A binder for this site on a DUF4253 domain-containing protein from Gammaproteobacteria faced a problem of mixed chemistry. A helical stretch offered methionine, leucine and phenylalanine side chains, bordered by glutamates. Beside it lay strands and loops that exposed an arginine, a tryptophan and the aspartate that ends the chain. One nanobody had to cover greasy surface while finding partners for the polar groups nearby.

The target sequence: MNEFDIIKEKKTNGANYDLSSEDIINKLIDWNSKYGVSISHVDHNRFEISFTTLPDNLEALAQDIYSFCPDIIEQGYGCLDEMIEMFEESEQLIPDSIKEQIEGVDLNDDGYGLKVLQNVMSKDKKLVLWWD

The starting nanobody: QVQLVESGGGLAQAGGSLRLSCAASGRTSNIKQMAWFRQPPGKEREFVAAGTLPSGSTYYADSVKGRFTISRDNAKNTVYLQMNSLKPEDTAVYYCAATYMLGSFDEDYYVYWGQGTQVTVSS

A model of the two together, with the target as the first chain:
Amino acid sequence: MNEFDIIKEKKTNGANYDLSSEDIINKLIDWNSKYGVSISHVDHNRFEISFTTLPDNLEALAQDIYSFCPDIIEQGYGCLDEMIEMFEESEQLIPDSIKEQIEGVDLNDDGYGLKVLQNVMSKDKKLVLWWD
Amino acid sequence: QVQLVESGGGLAQAGGSLRLSCAASGRTSNIKQMAWFRQPPGKEREFVAAGTLPSGSTYYADSVKGRFTISRDNAKNTVYLQMNSLKPEDTAVYYCAATYMLGSFDEDYYVYWGQGTQVTVSS
């Protein structure tokens, strides 16, 4: 009986990474003890997570999040360079929200997605986690 | 470049059904996610449904969950929105959109957009 039982009810999992609902619950319990977390919008392979307190240096947490949920980098924030190229090729302005996410980020750096993740966390204290 | 063309809009009575289609052409091989958005009269454009191309996962706004179904014909590069149990509140211009990244329902991440198709639901 805990506040993350909704993960079990929805059968939320990261099956493409062999991550069970119980694995997710255990991770959320750990993060809750360190940072204070709540979840919302829970679906079969995604949810929103909010952090009450974040460390001053986000590098370790960002790496921990990436190890737990690789898709948000590999198929998400790590794809922004390609997406920005497509906006430019179609002569569209890059949206302000994306400009904020890449502020101070070198998109030629192989690991830039982790820096984007840190920018997102520092501004909102929340993320969407998903496995697809 | 990618071109998206919506079709299938029109008039329906409350409780009725419509099926929207979105045909994608051009440089489509790297598209990762396609979505339907809608703009009700006098309101901001809002997310309706998304489908991922790698896994085929589907996602829905709460207001349409259980009534609408997004699907894809991989051979035709076409995405569908089956709309059942239509309500007057579903009246909107419906847009198909495509992106090269997964995970977001925010319209800012969608690079390619169709011209829109009108759906009108009468009581």

Every structure and binding outcome here came from computation, and none was measured. Residues are numbered sequentially along each chain, not by an antibody scheme. Each trial mutated the working design, the best nanobody so far, and was compared with it.

## Trial 1: Asp108Leu + Val111Glu

In the binder's CDR3, Asp108 lay against the target's Pro95 and hydrogen-bonded to Ser97. Val111 rested on the target's Met86 and Phe87, with its backbone bonded to Gln92. What the pair produced was much weaker predicted binding.

No reliable pose emerged, so the new contacts were unknown. A charge on a hydrophobic patch and the removal of a hydrogen-bonding side chain were both plausible causes.

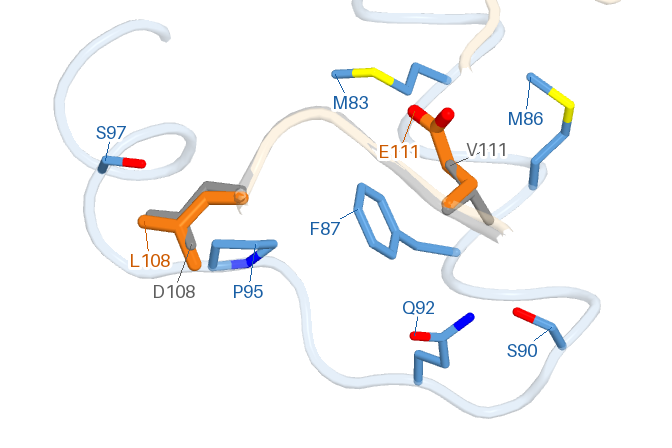
Asp108Leu + Val111Glu laid onto the earlier pose near the target's Met86, Phe87, Pro95 and Ser97, with old side chains gray, new ones orange and target residues blue. In every panel, a dashed line is a polar contact in that particular model; the discussion ignores those that don't recur across predictions.

## Trial 2: Pro54Leu + Tyr109Trp

Pro54 in CDR2 only grazed the target's Gln75. Tyr109 in CDR3 nestled against the target's Leu80, Met83 and Ile98 and hydrogen-bonded to Gln101. Predicted binding with these mutations worsened.

Leu54 found no lasting partner. Trp109 kept the hydrophobic neighbors and reached Tyr77, but lost the hydrogen bond. That loss may have mattered, although removing the proline could also have unsettled CDR2.

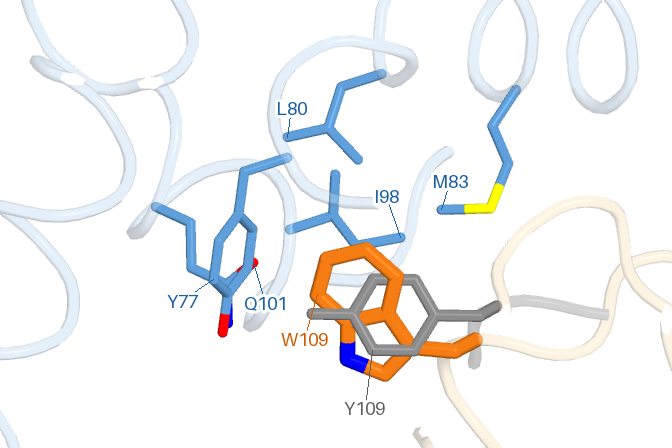
Tyr109Trp among the target's Tyr77, Leu80, Met83, Ile98 and Gln101.

## Trial 3: Tyr110Met

The binder's Tyr110, in CDR3, merely brushed the target's Phe87. No effect on affinity was expected from Tyr110Met, and it was not kept.

Methionine was just as marginal, suggesting that this side chain contributed little to the interface.

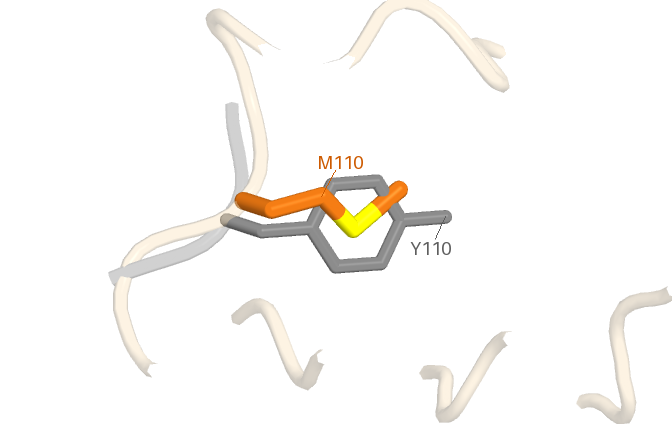
Tyr110Met, with no target residue near enough to draw.

## Trial 4: Asp108Ala + Val111Asp

This trial again replaced the binder's Asp108, the partner of Pro95 and Ser97, and Val111, which covered Met86 and Phe87. With both mutations applied, modelled binding was sharply reduced.

Again there was no trustworthy pose. As in trial 1, an acid beside nonpolar side chains came together with the loss of Asp108, so the blame could not be divided.

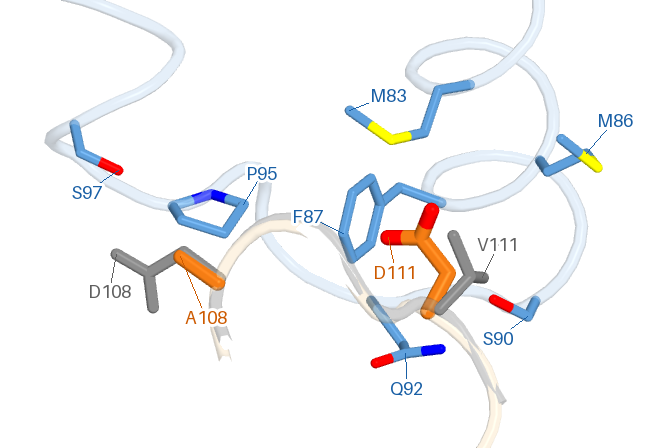
Asp108Ala + Val111Asp laid onto the earlier pose near the target's Met86, Phe87, Pro95 and Ser97.

## Trial 5: Thr52Arg + Tyr110Met

Thr52 in CDR2 touched and hydrogen-bonded to the target's Asp132, while Tyr110 skimmed Phe87. The variant showed a loss in predicted affinity.

Arg52 formed a salt bridge with Asp132 and leaned on Trp130, but CDR3 lost its backbone hydrogen bonds from Leu102 to the target's Gln75 and from Gly103 to Arg46. Since Tyr110Met alone had been neutral, the bulky arginine was the likely cause, perhaps by crowding the neighboring loop.

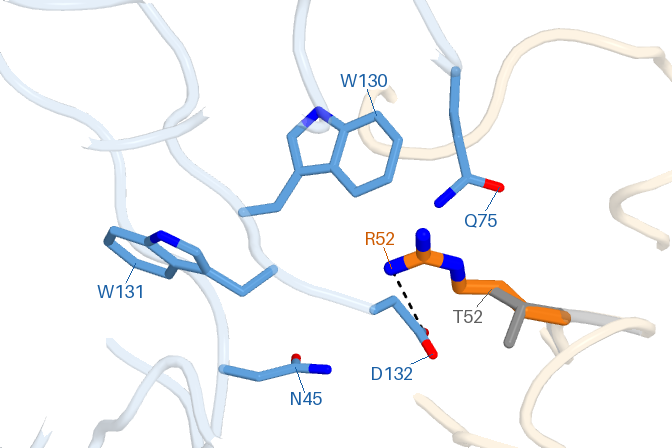
Thr52Arg near the target's Gln75, Trp130 and Asp132.

## Trial 6: Val111Asn

Here the binder's Val111, seated on the target's Met86 and Phe87, was changed alone. Val111Asn produced weaker computed binding.

Asparagine retained Phe87 and the backbone bond to Gln92, and added a hydrogen bond to the backbone of Met83, but it gave up Met86. The patch apparently preferred a nonpolar cover, which also fit the results with glutamate and aspartate.

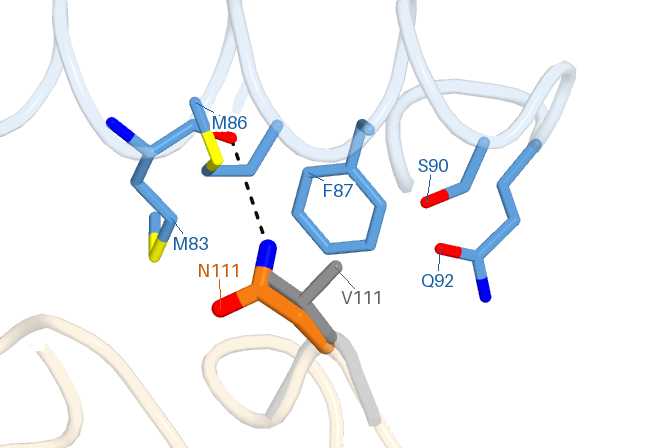
Val111Asn beside the target's Met83, Met86, Phe87 and Gln92.

## Trial 7: Met101Val + Ser104Leu

In CDR3, Met101 lay against the target's Gly76 and Met83, and Ser104 had no steady partner. Predicted binding with this pair improved, and it became the working design.

Val101 touched Cys79 and Met83, and Leu104 settled on Gly76 and Tyr77. The binder's Tyr100 also reached Met83. Turning an idle serine into a hydrophobic contact probably helped, but neither mutation was tested alone.

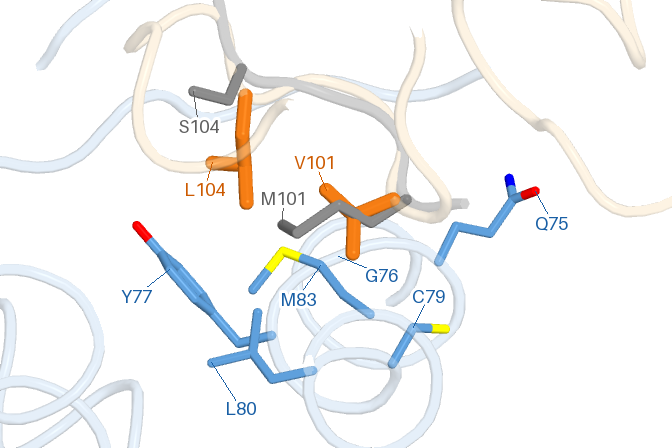
Met101Val + Ser104Leu against the target's Gly76, Tyr77, Cys79 and Met83.

## Trial 8: Tyr59Lys

Tyr59 in CDR2 rested on the target's Asn45 and Arg46 and hydrogen-bonded to Asn45 and Asp132. The expected effect of Tyr59Lys on affinity was detrimental.

Lysine made only glancing contact with Arg46, and the binder's Gly103 and Phe105 both let go of that arginine. A flexible, positive side chain probably made a poor neighbor for Arg46 and a poor substitute for the hydrogen-bonding tyrosine.

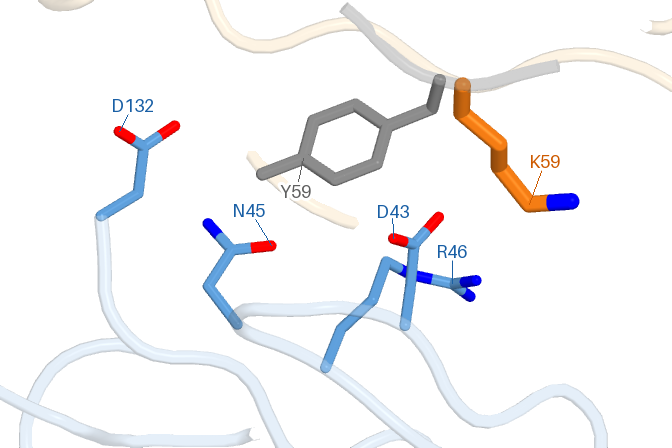
Tyr59Lys near the target's Asn45, Arg46 and Asp132.

## Trial 9: Leu102Phe + Asp108Ser

Leu102 in CDR3 sat against the target's Gln75 and Trp130, bonded backbone to backbone with Gln75. Asp108 still met Pro95 and Ser97. With these mutations applied, predicted binding was greatly reduced.

Both new residues kept their predecessors' contacts, and only the touch between the binder's Tyr100 and the target's Met83 disappeared. The contacts did not explain so large a drop.

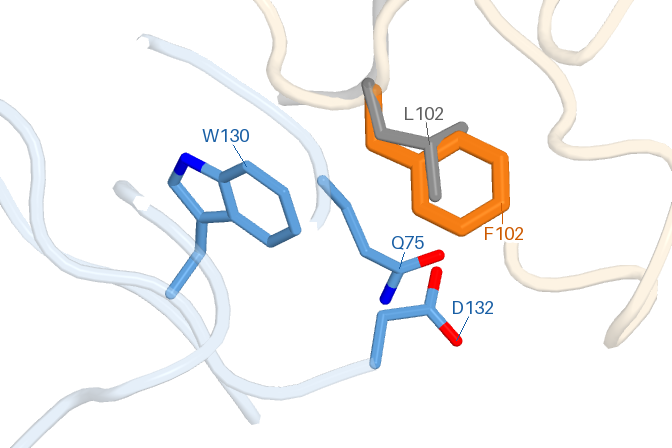
Leu102Phe beside the target's Gln75, Trp130 and Asp132.

## Trial 10: Leu102Ala + Tyr109Ser

Two binder side chains were shortened: Leu102, against Gln75 and Trp130, and Tyr109, against Leu80, Met83, Ile98 and Gln101. The variant showed a loss in modelled affinity.

Ala102 kept its backbone bond and Trp130 but no longer packed against Gln75. Ser109 scarcely reached Met83 or Ile98 and lost the Gln101 bond. Uncovering that hydrophobic surface was probably costly, though the alanine may have contributed.

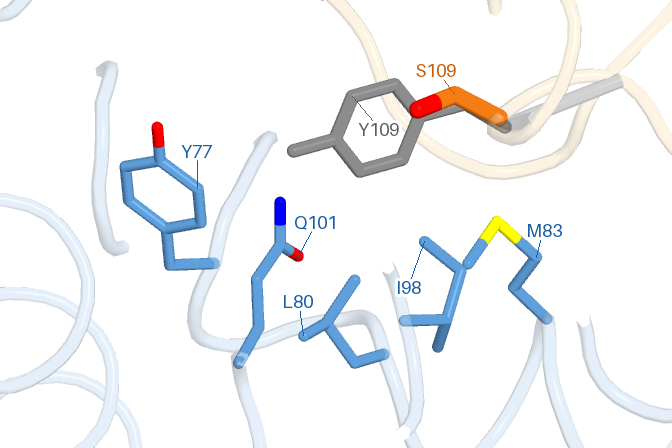
Tyr109Ser facing the target's Leu80, Met83, Ile98 and Gln101.

## Trial 11: Tyr59Met + Asp108Glu

The binder's Tyr59 linked the target's Asn45, Arg46 and Asp132, while Asp108 engaged Pro95 and Ser97. What these mutations produced was weaker predicted binding.

Glu108 preserved both partners. Met59 still touched Arg46 but made no hydrogen bonds, and Gly103 lost its bond to that arginine, as it had with lysine. This pointed toward position 59 without clearing the glutamate.

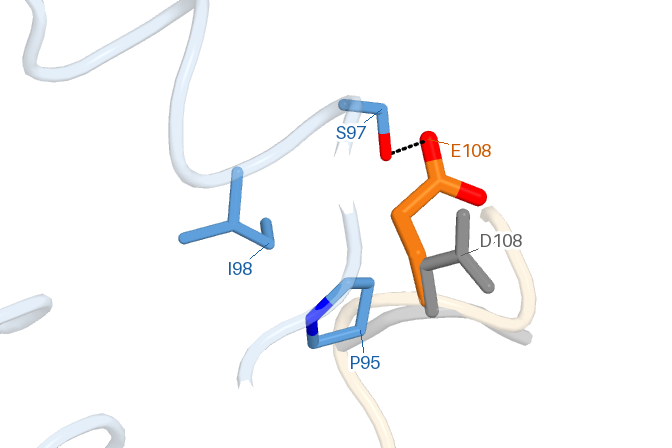
Asp108Glu beside the target's Pro95, Ser97 and Ile98.

## Trial 12: Ser57Tyr + Phe105Glu

Ser57 in CDR2 hydrogen-bonded to the target's Asp132, and Phe105 in CDR3 lay against Arg46. Computed binding with the pair held, and the working design stayed unchanged.

Glu105 formed a salt bridge with Arg46. Tyr57 covered Asn45 and Asp132, but the binder's Tyr59 lost its bonds to both. The gains and losses may have cancelled.

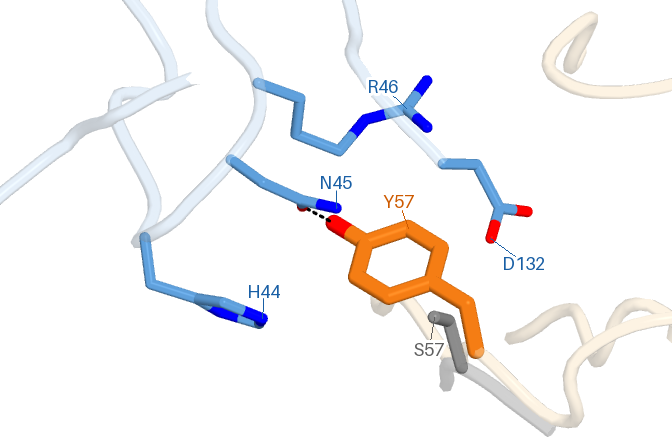
Ser57Tyr near the target's Asn45, Arg46 and Asp132.

## Trial 13: Met34Val + Ser57Asn

Met34 in CDR1 had no consistent target contact, and Ser57 bonded to the target's Asp132. The pair had no expected effect on affinity and was set aside.

Val34 also stayed clear of the target. Asn57 kept the hydrogen bond and fitted against Asp132, apparently doing much the same job as serine.

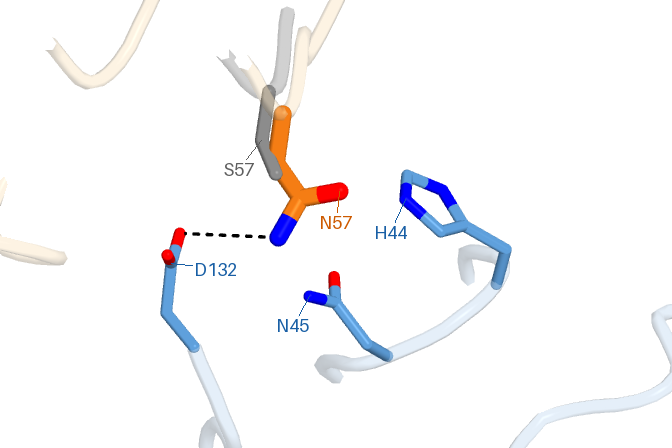
Ser57Asn near the target's His44, Asn45 and Asp132.

## Trial 14: Leu102Thr

The binder's Leu102 touched the target's Gln75 and Trp130 but hydrogen-bonded only through its backbone, to Gln75. With Leu102Thr applied, predicted binding was enhanced, and this became the working design.

Threonine kept that bond, added hydrogen bonds to Gln75 and Trp130, and touched Asp132. The binder's Thr52 and Ser55 also closed on Asp132, although Val101 left Cys79 and Met83. A compact side chain with a hydroxyl probably satisfied polar groups that leucine, phenylalanine and alanine could not.

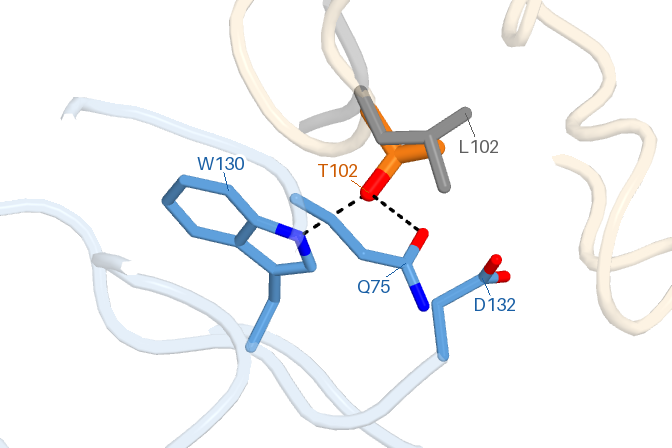
Leu102Thr among the target's Gln75, Trp130 and Asp132.

## Trial 15: Thr52Ser + Tyr59Asn

The binder's Thr52 touched and bonded to the target's Asp132. Tyr59 now lay along His44, Asn45 and Arg46, with a hydrogen bond to Asn45. The variant showed essentially no change in predicted affinity and was not kept.

Ser52 retained the Asp132 bond, and Asn59 bonded to Asp43 and Asn45. Unlike lysine and methionine, asparagine preserved the link to Asn45, which may have made the ring dispensable here.

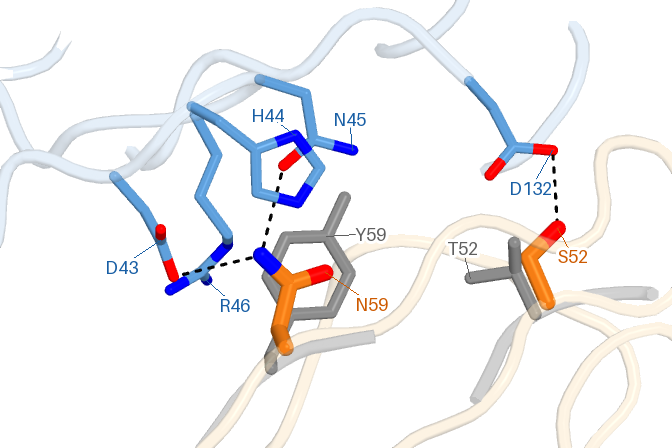
Thr52Ser + Tyr59Asn near the target's Asp43, Asn45, Arg46 and Asp132.

## The design and its target

The best design overall came from trial 14 and carried Met101Val + Leu102Thr + Ser104Leu. Its interface was modelled with confidence, and its predicted binding was far better than that of the starting nanobody.

The final sequence: QVQLVESGGGLAQAGGSLRLSCAASGRTSNIKQMAWFRQPPGKEREFVAAGTLPSGSTYYADSVKGRFTISRDNAKNTVYLQMNSLKPEDTAVYYCAATYVTGLFDEDYYVYWGQGTQVTVSS

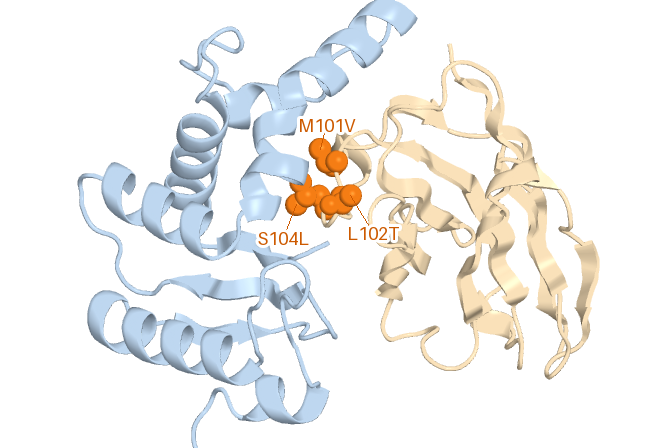
The whole final complex, with the target pale blue, the binder pale orange and the side chains that differ from the start as orange spheres.

On the target's helices, the predictions favored hydrophobic cover from CDR3: Val111 over Met86 and Phe87, and Tyr109 across Leu80, Met83 and Ile98 with a hydrogen bond to Gln101. Val101 and Leu104 were favored as a pair, ending up against Gly76 and Trp130 respectively. Asp108 seemed worth keeping beside Pro95 and Ser97, since every variant without it fared worse, though it was never changed alone.

Around the target's Gln75, Trp130 and Asp132, the predictions favored small hydrogen-bonding side chains, notably threonine at binder position 102 and threonine or serine at 52. Position 59 did best with an uncharged partner for Asn45, while 34, 57, 105 and 110 tolerated the changes tried.

The predictions argued against polar or acidic residues at 111, lysine at 59 and, less certainly, any resizing of Tyr109. They also disfavored arginine at 52, where a new salt bridge came at the expense of CDR3's backbone hydrogen bonds to the target.